# Designing a minibinder against a thiamine-binding protein

A tyrosine stands out on the helical side of this site, near a strand rich in methionine. The target is a thiamine-binding protein from Oceanidesulfovibrio, and the binder is a 76-residue minibinder.

Target sequence: MSVILNISIFPLDKGENLGEYVARAMNVIKASGLPYVMGPMGTAIEGASVQEVLELAARCYAELEPDCERVYMMMNVDARKGRTEGLRTKVESVQAKMAGGTA

Starting binder: SKPPKIVIVDDKVDEELEEELEEELLKSLKEGEGRLPVYVGDTDVPISISFDDEEDDEEEEKELVSAVLKFIKAVQ

Folding the sequences together gives this model.
Amino acid sequence: MSVILNISIFPLDKGENLGEYVARAMNVIKASGLPYVMGPMGTAIEGASVQEVLELAARCYAELEPDCERVYMMMNVDARKGRTEGLRTKVESVQAKMAGGTA
Amino acid sequence: SKPPKIVIVDDKVDEELEEELEEELLKSLKEGEGRLPVYVGDTDVPISISFDDEEDDEEEEKELVSAVLKFIKAVQ
Repeated sequence: MSVILNISIFPLDKGENLGEYVARAMNVIKASGLPYVMGPMGTAIEGASVQEVLELAARCYAELEPDCERVYMMMNVDARKGRTEGLRTKVESVQAKMAGGTA
Repeated sequence: SKPPKIVIVDDKVDEELEEELEEELLKSLKEGEGRLPVYVGDTDVPISISFDDEEDDEEEEKELVSAVLKFIKAVQ
């Protein structure tokens, strides 16, 4: 089973000074050892279960909560049986359809 | 589209509230979209969950709801 969590997390009480807080959350994700792809609008993470990826999300929140009065989180979870390496295969599937449908 | 019913958790989740949340989360998933905007205290945590077309498995739905409840309790 492949579960992909797409997460955006950052404080709302720090004005434009988000970089250090986002970096702290990204370090939690990096330390988890789960495969991830960081993007400009959020980070995609792959785990074996919904529980695993949501536990990681909770750890990201816990990293910021002591220093931040208000934390924004947005999460999307996509769980699919029979999928492996979903971060790679999801992108490759769309790219293949783009090549197959474009003249 | 119209947002689903929203569960707001301002206080610590006890056993009675947990059972009510579990039932509401299950109902929302069975209505087909799996989008459950959940708000915890002063933190906006919209959670959107989708299963692929293989989700006729009730046990998997219960595991999903359990994972969401565990997350809500962890961020309170």

Every structure and binding effect described here is computed, not measured. Each mutant is made from the running best and compared with it.

## The binder's third strand and the loop after it

Q: What does D44Q do on the binder's third strand?

A: Predicted binding is essentially unchanged, so the starting design stays. D44 forms a salt bridge with target R70, which a neutral glutamine cannot do. The mutant's placement is too uncertain to show what happens instead.

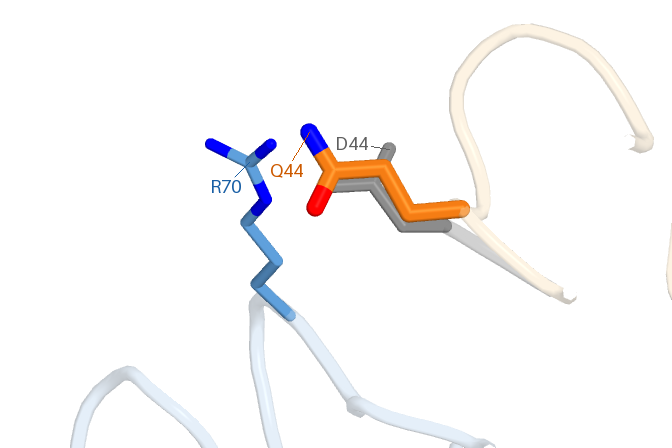
D44Q beside target R70, with the old side chain gray, the new one orange and target residues blue. The close-ups each come from a single predicted structure, whose polar contacts are dashed; a bond that most other predictions lack is treated as absent in the text.

Q: Does E54D, in the following loop, matter?

A: It leaves predicted binding about level and is not kept. Neither the longer acid nor the shorter holds a steady contact with the target.

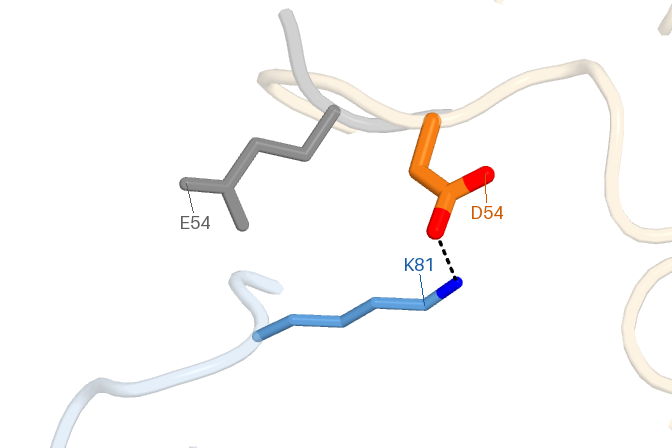
E54D with target K81.

Q: What about T43V, back on the strand?

A: No clear change in binding is predicted, and threonine stays. T43 grazes target Y61 and V71. Valine, with a methyl replacing the hydroxyl, rests against Y61 without evident benefit.

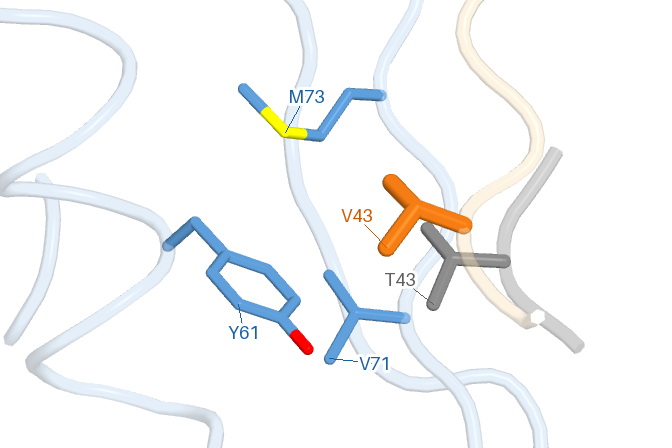
T43V with target Y61, V71 and M73.

## The loop and the binder's second helix

Q: How does D52K+V68Y fare, changing loop and helix together?

A: The pair is predicted to weaken binding and is dropped. D52 lies against target R80 in a salt bridge, while V68 only brushes target L54. Lysine might repel the arginine, or tyrosine might crowd the helices, but the mutant cannot be placed reliably and neither mutation is tested alone.

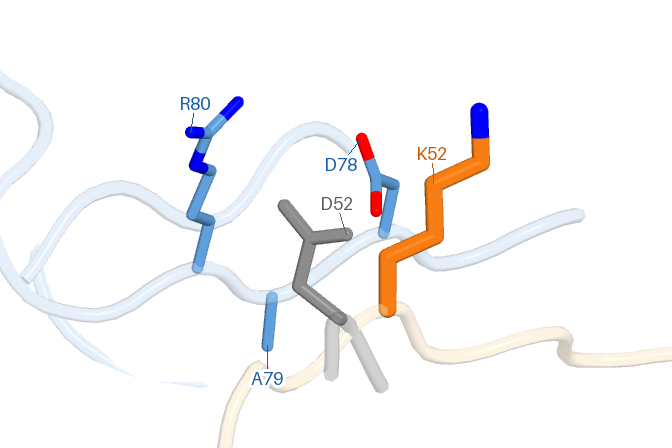
D52K laid onto the earlier design's pose, with target D78, A79 and R80.

Q: What follows from V75F, at the end of the helix?

A: Weaker binding is predicted, so valine remains. V75 nestles against target A58 and Y61. A phenyl ring may be too bulky there, though the mutant gives no dependable structure to confirm it.

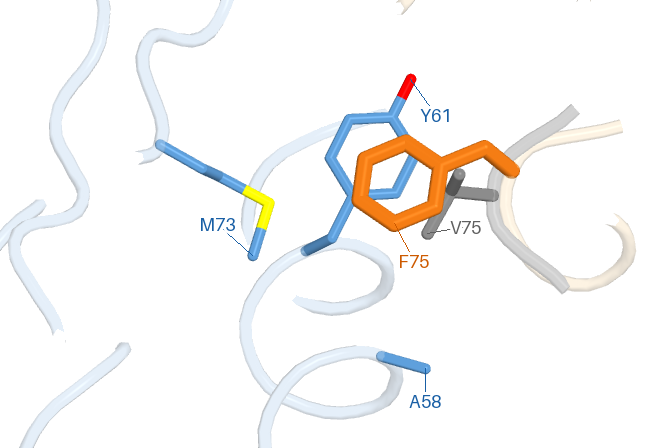
V75F laid onto the earlier design's pose, with target A58, Y61 and M73.

Q: And D52Y, in the loop?

A: This mutation is predicted to strengthen binding and enters the running best. The salt bridge to target R80 gives way to a hydrogen bond between the backbones of Y52 and target V77. That suggests the strands pair in a different alignment, but does not explain why tyrosine helps.

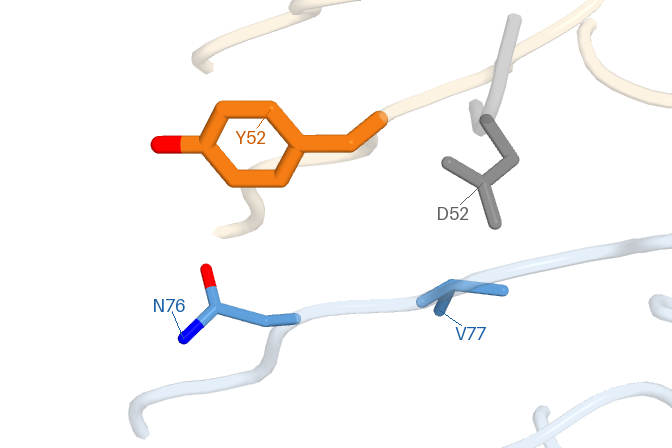
D52Y with target N76 and V77, the old binder laid onto the new pose.

## The paired strands and the neighboring helices

Q: What happens with D44Q+P46Y on the strand?

A: Predicted binding strengthens, and both mutations are carried forward. Position 44 trades a backbone hydrogen bond to target R70 for packing against it. Where P46 only skims target V71, Y72 and M73, Y46 bonds backbone to backbone with M73 and M75 and leans on M74. Binder V75 also gains a backbone hydrogen bond to target Y61.

Proline lacks the amide hydrogen used in strand pairing, so its removal is a plausible cause. Still, D44Q was tested alone only in an earlier design, and the credit belongs to the pair.

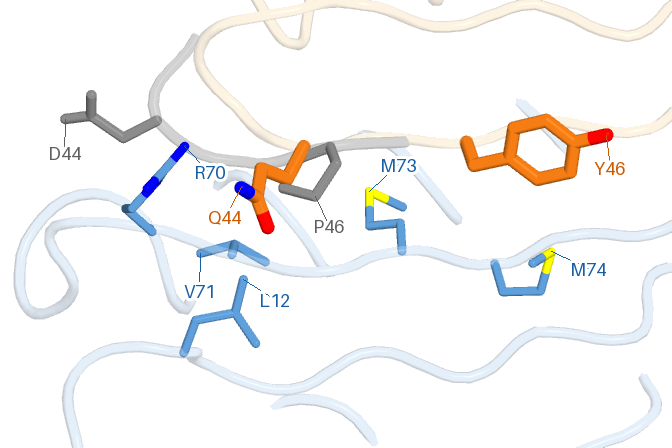
D44Q+P46Y with target L12, R70, V71, M73 and M74, the old binder laid onto the new pose.

Q: How does the helix take E60Q+F71W?

A: The mutant is predicted to weaken binding and is set aside. Q60 touches target M1, giving up the salt bridge from E60 to target K81. F71 fits among target L54, A57, A58, M73 and M75, whereas the larger tryptophan loses L54 and A57. The bond from binder V75 to target Y61 also goes. Either mutation could be responsible.

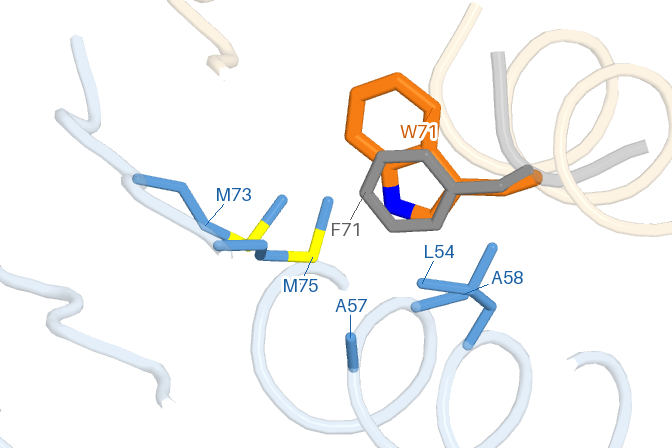
F71W with target L54, A57, A58, M73 and M75.

Q: What does S48N do, farther along the strand?

A: It is predicted to strengthen binding and joins the running best. The backbone bonds to target M75 and V77 persist, and asparagine adds a hydrogen bond to target N76. Its amide reaches farther than serine's hydroxyl, which may explain a gain even as binder V75 loses its bond to target Y61.

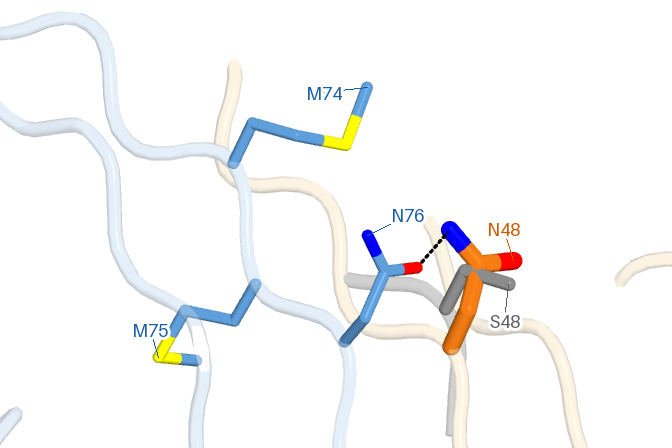
S48N with target M74, M75 and N76.

Q: Where does N48Q+F71W lead?

A: To much weaker predicted binding, so neither is kept. Q48 retains the backbone pairing but loses the bond to target N76, and W71 misses target A57 and A58. Binder Y52 and D53 come off target R80 and K81, while binder T43 and V75 gain packing on target Y61 and A58. Tryptophan appears in both weakened mutants, making it a suspect, though it is not isolated.

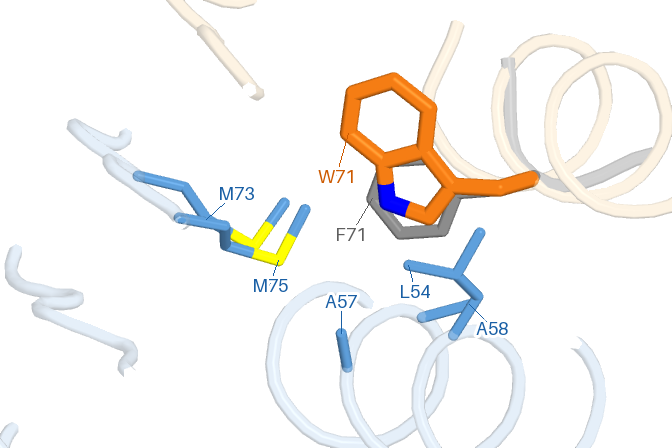
F71W, from N48Q+F71W, with target L54, A57, A58, M73 and M75.

## Along the target's strand and helix

Q: What is the effect of Y52E in the loop?

A: Predicted binding holds steady, and tyrosine stays. By now Y52 lies against target D78 and R80, with backbone bonds to A79 and K81. Glutamate keeps the A79 bond and the R80 packing, so the ring seems dispensable at this stage.

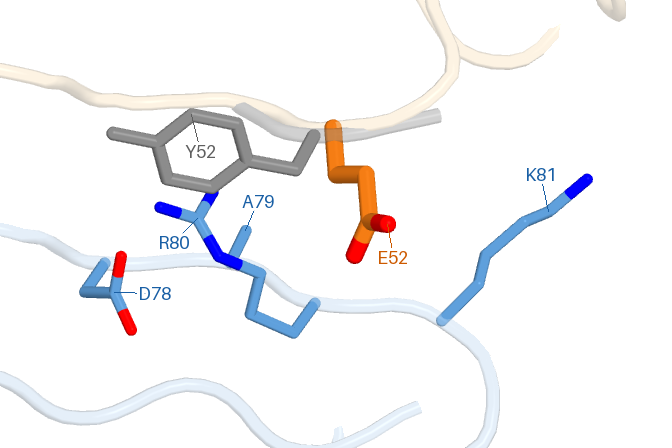
Y52E with target D78, A79, R80 and K81.

Q: And A67Q, on the helix?

A: It makes little difference to predicted binding and is not adopted. Alanine touches target V50 and Q51, and glutamine only Q51. Binder I47 also loses contact with target M75, at no apparent cost.

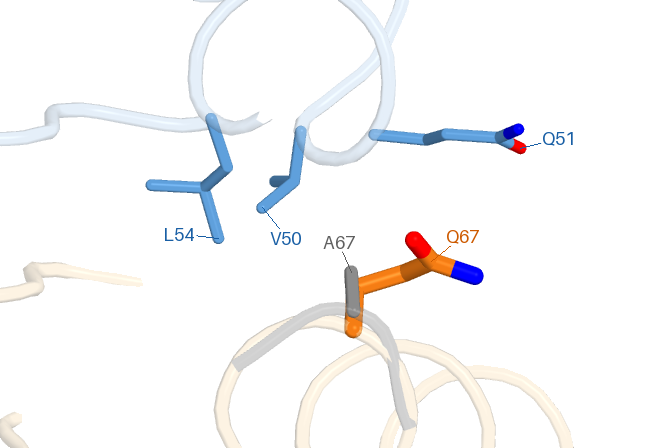
A67Q with target V50, Q51 and L54.

Q: How does the strand respond to N48P?

A: Binding is predicted to weaken sharply, so asparagine remains. N48 pairs with the backbone of target M75 and V77 and bonds to N76. Proline removes both the backbone amide hydrogen and the polar side chain, probably disrupting the pairing, although no trustworthy placement emerges.

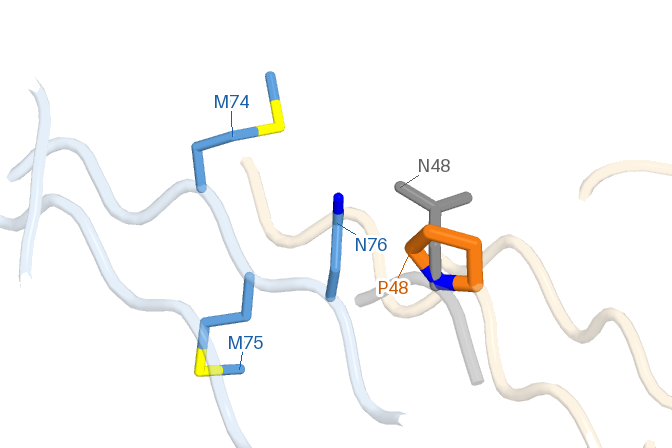
N48P with target M74, M75 and N76.

Q: What comes of I49V+V75I, on strand and helix?

A: Binding is predicted to stay much the same, and the running best stands. Position 49 still rests on target V77, and position 75 on target Y61. These exchanges between branched hydrophobic side chains appear tolerated together.

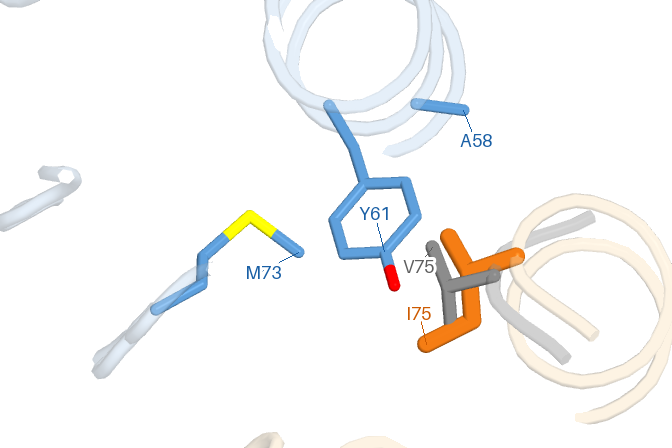
V75I with target A58, Y61 and M73.

## Where the binder's strand meets the loop

Q: Does S50Q change anything?

A: Predicted binding hardly moves, and serine stays. Both residues bond to target V77 and A79 through the backbone, which may be why the side chain matters little.

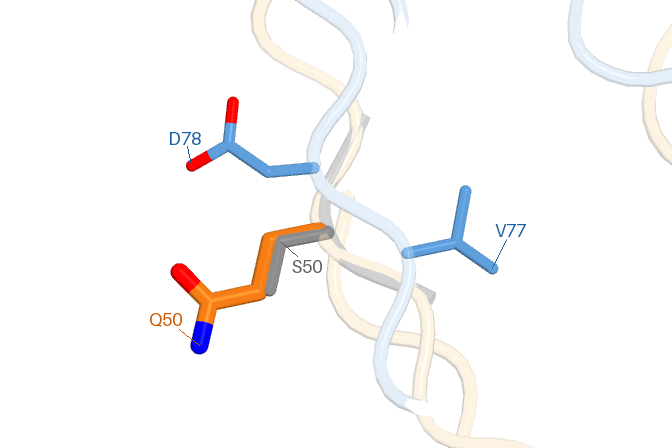
S50Q with target V77 and D78.

Q: What about its neighbor, with F51E?

A: The mutation is predicted to strengthen binding and is kept. F51 sits against target A79, whereas E51 has no lasting target contact, and the binder shifts. Binder D42 gains packing on target L12, a salt bridge with R70 and a backbone bond with M73. Binder V45 leaves M73, and Y46 loses its M73 bond and M74 packing. The benefit probably comes from this realignment, though the contacts do not show why glutamate favors it.

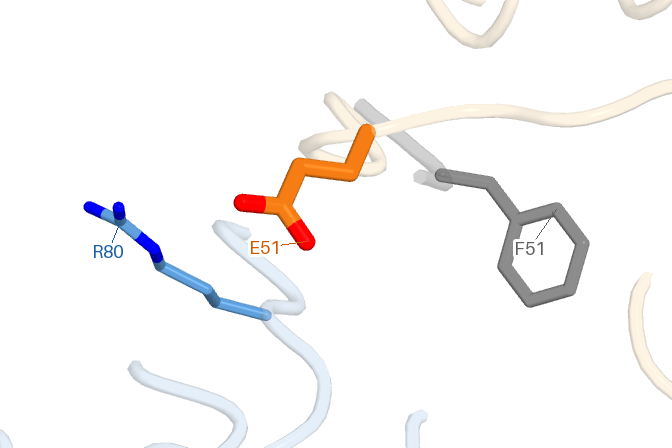
F51E with target R80, the old binder laid onto the new pose.

## The whole interface

The overall best design carries D44Q+P46Y+S48N+F51E+D52Y. It is predicted to bind far more strongly than the start, with a confidently modelled interface.

Final binder: SKPPKIVIVDDKVDEELEEELEEELLKSLKEGEGRLPVYVGDTQVYINISEYDEEDDEEEEKELVSAVLKFIKAVQ

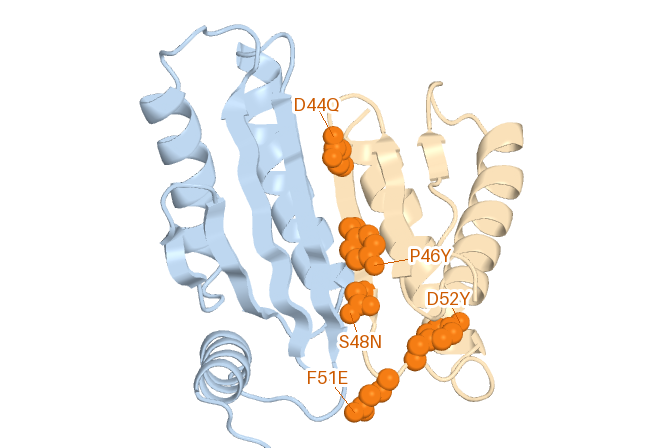
The final complex, with the target pale blue, the binder pale orange and side chains that differ from the start as orange spheres.

The predictions favor a binder strand that pairs with the backbone of target M73, M75, V77 and A79, here through D42, Q44, Y46, N48 and S50. Asparagine suits position 48, where it now hydrogen-bonds to target D78. Between these, branched T43, V45 and I47 cover target M73, M75 and V77. Binder positions 51 and 52 seem to matter more through alignment than through direct contact.

On the binder's helix, the predictions favor phenylalanine at 71 for the hydrophobic patch between the target's helix and strand, leucine at 64 against target V50, and valine or isoleucine at 75 against target Y61. Complementary charges border this core: binder D42 meets target R70, binder D57 and E60 meet target K81, and binder K70 meets target E55.

They disfavor proline in the pairing strand and phenylalanine at 75. Tryptophan at 71, lysine at 52, tyrosine at 68 and glutamine at 48 or 60 also warrant caution, although each is seen only alongside another mutation.